The binder, a 116-residue nanobody, covered a largely helical surface of a DUF2247 domain-containing protein from Bacilli. On this surface a loop tryptophan lay near methionine, valine and cysteine side chains, with several acidic residues around them. All structures and binding outcomes described here were computational estimates, and none was measured.

Target sequence: MKLADFRKRGLKYSWKTIYVGITQFFLTEEAISDYAVELMEKGDDSEIICDLAWQVDSNDLDQVLSDIKNSFFPNLKVEEIKQEERKLRLIHLTDLKEKNLDEKELLEEITKFYDDHDYPEEMASFIPYMPQEFASTNQDMVNRFYDFLRSEKTKLISELKGNCEQIR

Starting binder sequence: EVQLVESGGGLVQAGGSLRLFCAASGFTPEVLMDAWLRQAPGKRREWVALIWDEGIIAYADSVKDRFTISRDNAKNTVSLQMNSLKPEDTAIYFCARLDPGGKKLWGQGTQVTVSS

Predicted starting complex, target first:
Amino acid sequence: MKLADFRKRGLKYSWKTIYVGITQFFLTEEAISDYAVELMEKGDDSEIICDLAWQVDSNDLDQVLSDIKNSFFPNLKVEEIKQEERKLRLIHLTDLKEKNLDEKELLEEITKFYDDHDYPEEMASFIPYMPQEFASTNQDMVNRFYDFLRSEKTKLISELKGNCEQIR
Amino acid sequence: EVQLVESGGGLVQAGGSLRLFCAASGFTPEVLMDAWLRQAPGKRREWVALIWDEGIIAYADSVKDRFTISRDNAKNTVSLQMNSLKPEDTAIYFCARLDPGGKKLWGQGTQVTVSS
Repeated sequence: MKLADFRKRGLKYSWKTIYVGITQFFLTEEAISDYAVELMEKGDDSEIICDLAWQVDSNDLDQVLSDIKNSFFPNLKVEEIKQEERKLRLIHLTDLKEKNLDEKELLEEITKFYDDHDYPEEMASFIPYMPQEFASTNQDMVNRFYDFLRSEKTKLISELKGNCEQIR
Repeated sequence: EVQLVESGGGLVQAGGSLRLFCAASGFTPEVLMDAWLRQAPGKRREWVALIWDEGIIAYADSVKDRFTISRDNAKNTVSLQMNSLKPEDTAIYFCARLDPGGKKLWGQGTQVTVSS
């Protein structure tokens, strides 16, 4: 996943997004320097931004992430983490949809995501090993997955328009 | 293919001066900035001087007023004048270029050793 994937889908990102994305294995450390460079292009010449643009690949990633948190958002709330997780999840699962996998392969990849990301309860209705109200075909679960992506995209775009990012 | 090659490193007494040169071979169509960085033994690589495409310059506090970055666009070179050198300036010095997409091009590095 790259920061360009957010822009492609009209989703905003910030240092919170980078922090959550890296700690939850959606993004690599490259995203730190990519965002720092983007801020430099907008005229940010502060020492912390210059450091993040040039030094992240030579450093302990845990220390770099701590410096980002302390400099830009020292009080990260659970609801903010969940908001960033929902954005990152939407991008990842939309990328899976766009791979044009067959129904079985798609459900296998969706299930792998579910297992790897602490069993998001809002995904349970299209996970083959989870209880279903009725006998479901692979097509039924894939259709629920598509409905889920459409609903999440609408909600996240609406919620982000109502909220301003307070940190760069 | 663009390559960056540093020169001008060596051994110098404390209080002395050195001038580093960085030559770019080949074509770089878009440049956000040129930079000098250094890495001392057992330490992180750190930037010391930056020059943006529009000519804005920044220095790290540790080298401010002692080091001067300059660019010669006609020769496609970047230089670092280092004055009043201290033992703590001992490091491998790298030139680098950053494009607007965040891609970095690195030189091989040149050793600077400042003896007490």

Residues were numbered sequentially along each chain, not by an antibody scheme. In the starting design, target W54 was contacted by binder M33 and A35 in CDR1, L50 in CDR2, A96, L98 and K104 in CDR3, and L37 and W106 in the framework. Binder W47 lay against target C50 and D51, and binder W52 against target M40 and D45. Each step made one mutation in the working design, the best design up to that point.

With A58L, in CDR2, the binder was predicted to hold the target more firmly. The alanine had made no consistent contact, whereas the longer leucine reached target D45. Elsewhere, binder R44 met target D60, binder W52 met target E41, and binder L50 shifted from target W54 to M40. Binder L32 drew back from target E41, and binder W47 lost its hydrogen bond to target D51. The gain may have come from the added packing, the wider rearrangement or both. A58L was carried forward.

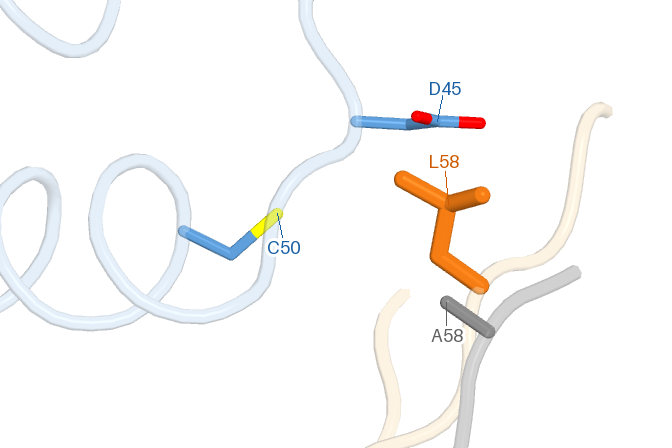
Binder mutation A58L is shown with target D45 and C50, with the old side chain in gray, the new one in orange and the target residues in blue. Each close-up shows one of several predicted models, with close polar atoms joined by dashes; some don't hold up in repeat predictions, and the text doesn't count them.

A96G, in CDR3, amounted to a neutral mutation for predicted binding. Removing the methyl group left only a marginal contact with target W54, and binder L50 lost its packing against target M40. Neither contact appeared essential, but with nothing gained, the working design kept A96.

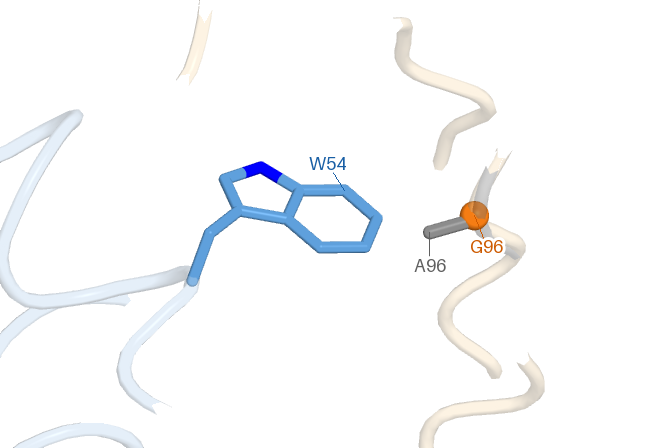
Binder mutation A96G is shown beside target W54.

Once R97S was made, the modelled binder gripped the target about as tightly as the working design did. Arginine and serine both only grazed target W54, which suggested that the long, charged side chain contributed little to the interface. Binder W47 regained its hydrogen bond to target D51 without evident benefit, and the mutation was not adopted.

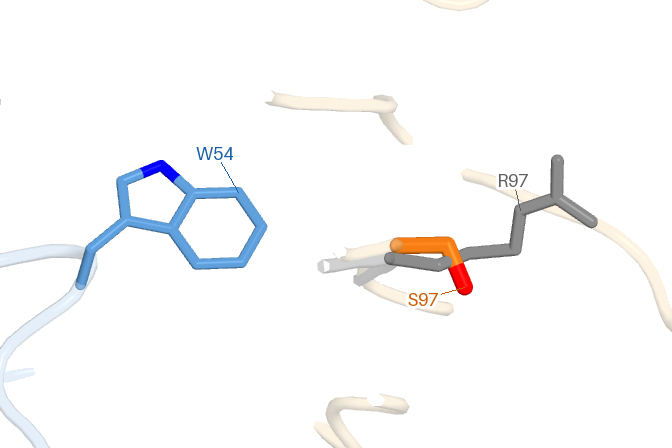
Binder mutation R97S is shown with target W54.

R97G, at the same CDR3 position, was computed to be unfavorable for binding. The faint contact with target W54 was unchanged, while binder L50 moved from target M40 to W54. The position's own contacts did not explain the decline. Since serine had been tolerated, glycine may have made the base of the loop too flexible. R97 was retained.

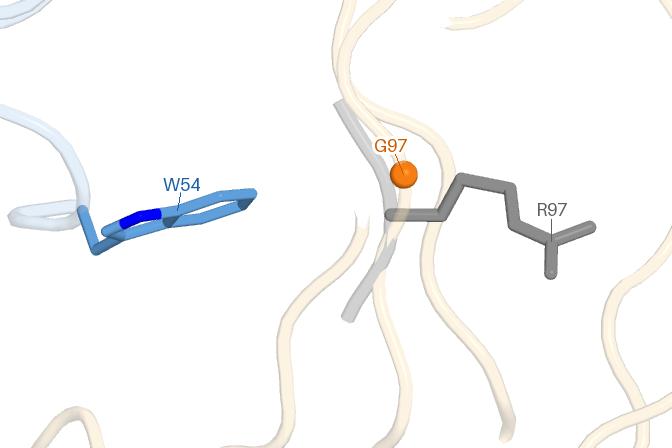
Binder mutation R97G is shown with target W54.

In the A96V mutant, predicted target binding was preserved. Valine rested against target W54 as alanine had, but binder W106 lost its contact with that tryptophan and binder L50 its contact with target M40. The two extra methyl groups seemed to fit at a neighbor's expense, and the working design was left unchanged.

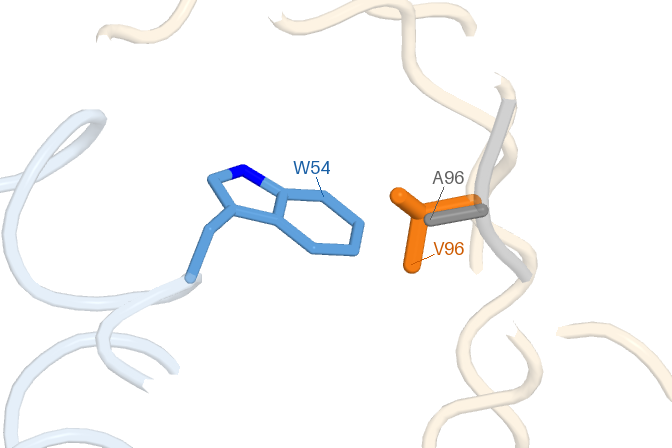
Binder mutation A96V is shown next to target W54.

In this binder, A35Y sharply reduced predicted binding and was rejected. The CDR1 alanine had sat directly against target W54. With tyrosine, the binder could not be placed reliably on the target, so no new contacts could be assigned. The likeliest reading was that a space suited to a methyl group could not take an aromatic ring.

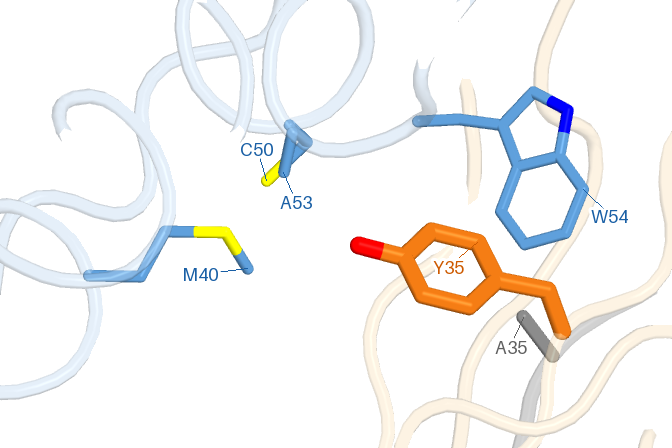
Binder mutation A35Y is shown with target M40, C50, A53 and W54.

With L32D, also in CDR1, the binder was expected to hold the target less firmly. Leucine had only brushed target V37 and E41, whereas aspartate brought a negative charge close to that glutamate. Among other shifts, packing was lost between binder R44 and target D60 and between binder D61 and target E47. Charge repulsion was a plausible cause, and the mutation was dropped.

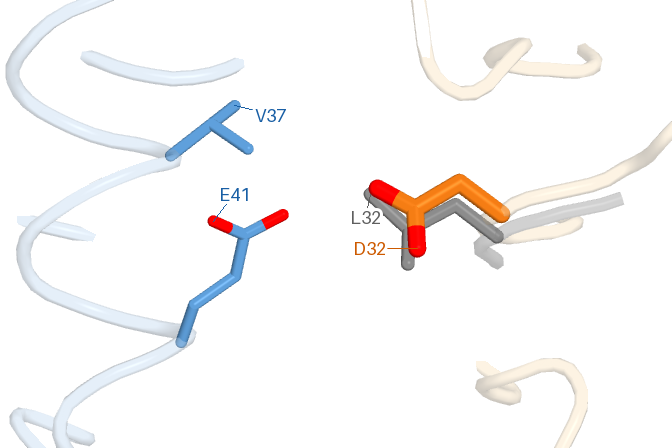
Binder mutation L32D is shown with target V37 and E41.

A96L was a large downgrade to modelled binding and was discarded. Alanine had fitted against target W54, but leucine yielded no dependable arrangement of the complex. Together with the tolerance of glycine and valine, this pointed to a size limit, beyond which the side chain probably competed with the target tryptophan for space.

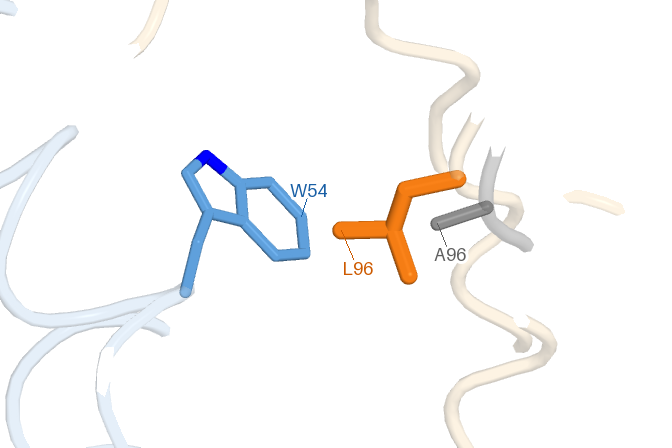
Binder mutation A96L is shown beside target W54.

Once M33I was made in CDR1, the binder was predicted to grip more loosely than the working design. Methionine had spanned target M40 and W54. Isoleucine reached only the tryptophan, and binder L50 also lost touch with target M40. Hydrophobic character alone seemed insufficient without the reach of an unbranched chain, and M33 stayed.

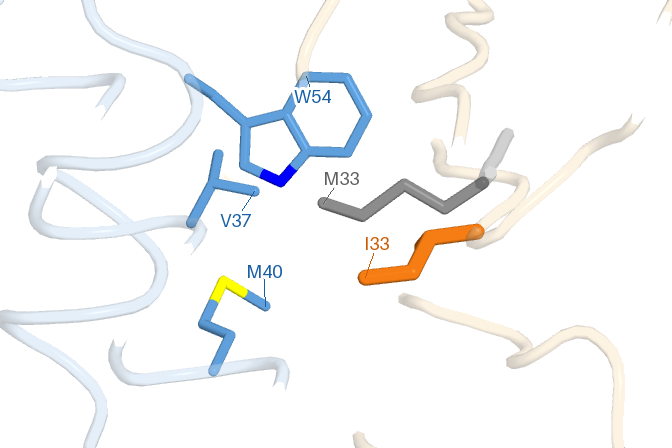
Binder mutation M33I is shown with target V37, M40 and W54.

W52E, in CDR2, was unfavorable for predicted binding. The broad indole ring had covered target M40 and E41, while glutamate kept only a glancing contact with the methionine. New contacts from binder R45 to target V56 and from binder W47 to target D51 did not compensate. Lost packing probably mattered, perhaps along with the added negative charge near an acidic surface. W52 was kept.

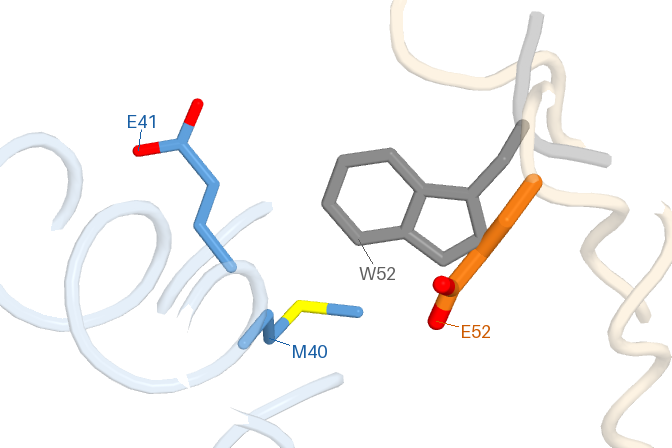
Binder mutation W52E is shown with target M40 and E41.

In the M33E mutant, computed target binding was diminished. Glutamate formed a hydrogen bond to target W54 but gave up methionine's packing against target M40 and W54, and several surrounding contacts rearranged. One polar bond apparently did not repay the cost of putting a charge among nonpolar groups. As with isoleucine, the contact with target M40 was missing, and the mutation was set aside.

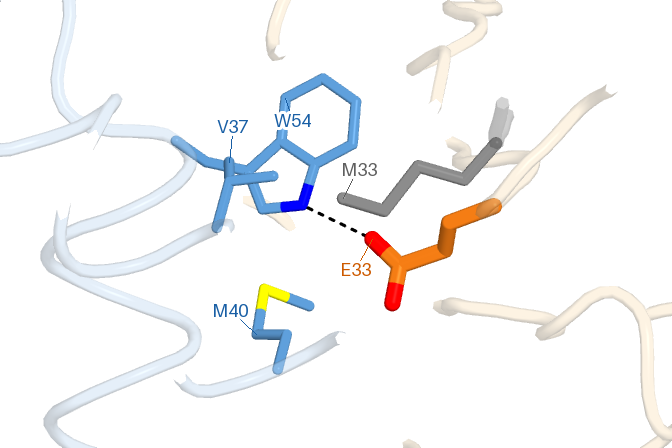
Binder mutation M33E is shown with target V37, M40 and W54.

In this binder, the CDR3 mutation K104G greatly reduced predicted binding. In the working design, lysine hydrogen-bonded to target S33 and lay along target W54 and V56. Glycine gave no trustworthy model of the complex. Loss of the side chain, greater loop flexibility or both could have been responsible, and the mutation was not kept.

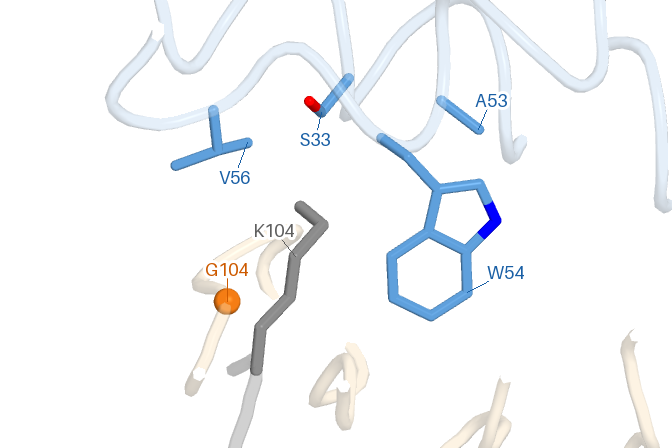
Binder mutation K104G is shown with target S33, A53, W54 and V56.

With L98M, also in CDR3, the modelled binder held the target more firmly. Methionine touched target V37 and W54 just as leucine had, and no contacts changed elsewhere, so the contacts alone did not account for the gain. A more flexible, unbranched chain may have fitted the same surface more closely. L98M joined A58L in the working design.

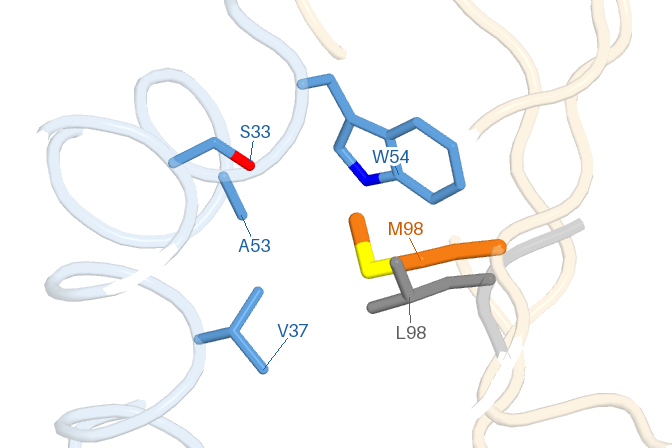
Binder mutation L98M is shown with target S33, V37, A53 and W54.

L50I, in CDR2, counted as a neutral mutation for computed binding. Isoleucine maintained leucine's contact with target C50, while binder W47 traded a hydrogen bond with target D51 for one to the backbone of target E47. The site appeared to accept different branching at the same volume. The working design kept L50.

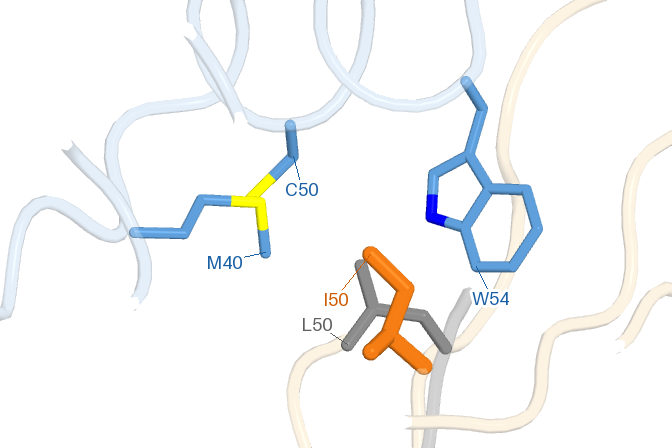
Binder mutation L50I is shown with target M40, C50 and W54.

Once L32G was made, the binder was expected to grip about as tightly as the working design. Leucine's slight contacts with target V37 and E41 disappeared, and nothing else shifted. This suggested that the earlier L32D penalty arose from introducing aspartate rather than from removing leucine. L32G was not carried forward.

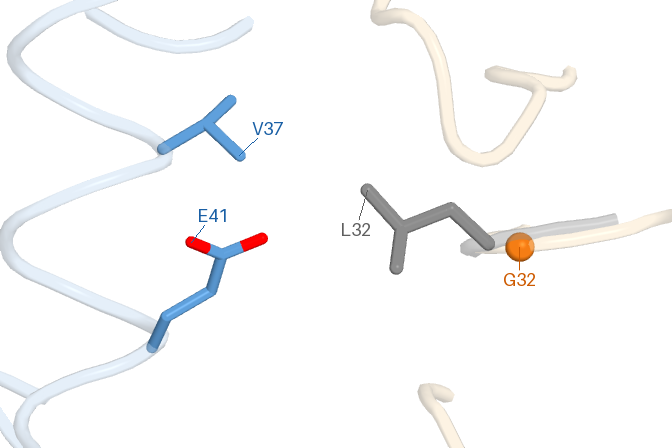
Binder mutation L32G is shown with target V37 and E41.

L50W was predicted to be strongly unfavorable for binding. Tryptophan extended the position's contacts from target C50 to target M40 and W54 as well, but binder M33 lost its packing against target M40 and binder W47 its packing against target E47. The bulky ring probably gained its contacts by crowding out well-placed neighbors, and it was rejected.

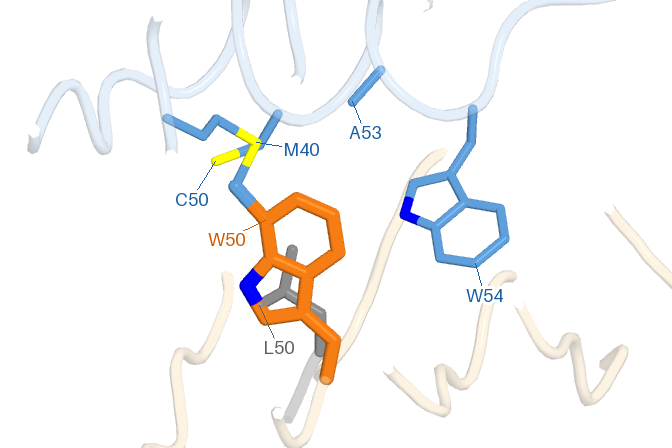
Binder mutation L50W is shown with target M40, C50, A53 and W54.

In the L50V mutant, modelled target binding was diminished. Valine touched target W54 instead of target C50, and binder K104 lost contact with target V56. Taken with the isoleucine and tryptophan results, this implied a narrow size range at binder position 50, with valine too short. Leucine remained in place.

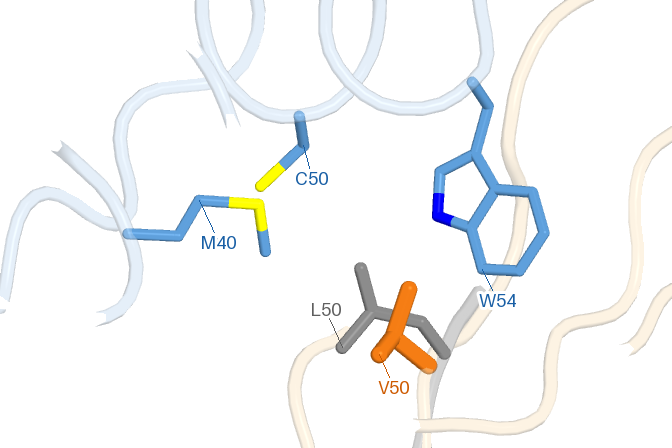
Binder mutation L50V is shown with target M40, C50 and W54.

In this binder, K104Q boosted predicted binding. Glutamine kept lysine's hydrogen bond to target S33 and its packing against target W54, lay against target Q55 instead of V56, and added hydrogen bonds to the backbone of target A53 and Q55. Binder R45 also bonded to the backbone of target Q55, and binder W106 packed against that residue. An amide can both donate and accept hydrogen bonds, which probably suited this loop better than lysine's donor-only amine. The mutation was adopted.

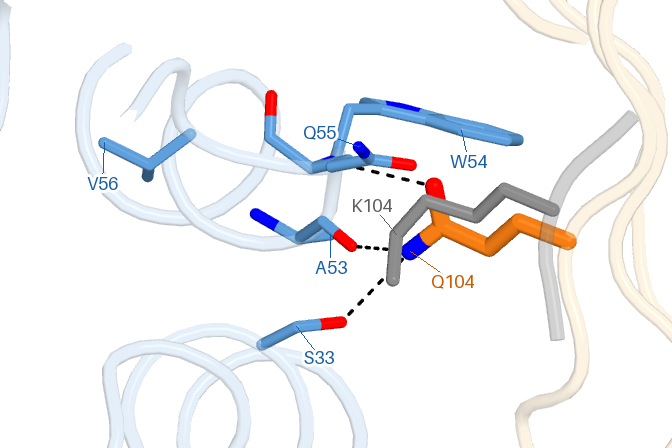
Binder mutation K104Q is shown with target S33, A53, W54, Q55 and V56.

The best design overall was A58L/L98M/K104Q. It was predicted to bind far better than the starting design, and its interface was modelled with confidence.

Final binder sequence: EVQLVESGGGLVQAGGSLRLFCAASGFTPEVLMDAWLRQAPGKRREWVALIWDEGIILYADSVKDRFTISRDNAKNTVSLQMNSLKPEDTAIYFCARMDPGGKQLWGQGTQVTVSS

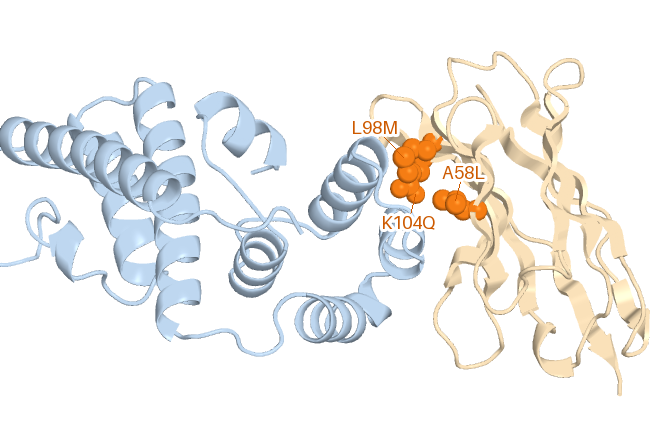
The whole final complex is shown with the target in pale blue, the binder in pale orange and the side chains changed by A58L/L98M/K104Q as orange spheres.

Overall, the predictions favored a binder that enclosed target W54 in a close-fitting, largely nonpolar pocket, lined in the final design by binder M33, A35, L37, W47, A96, M98, Q104 and W106. The preferred side chains were small at binder positions 35 and 96, methionine at 33 and 98, and leucine or isoleucine at 50. Around the pocket, the predictions favored binder W52 over target M40 and E41, binder L58 against target D45, and binder Q104 bonded to target S33 and the loop backbone. Binder R44 formed salt bridges with target D51 and D67, although it was never varied and its contribution remained untested.

The predictions disfavored excess bulk at binder positions 35, 50 and 96, shorter side chains at 33 and 50, glycine at 97 and 104, and acidic residues at 32, 33 and 52. The largest predicted losses came from crowding the space around target W54 or removing the side chain at binder position 104.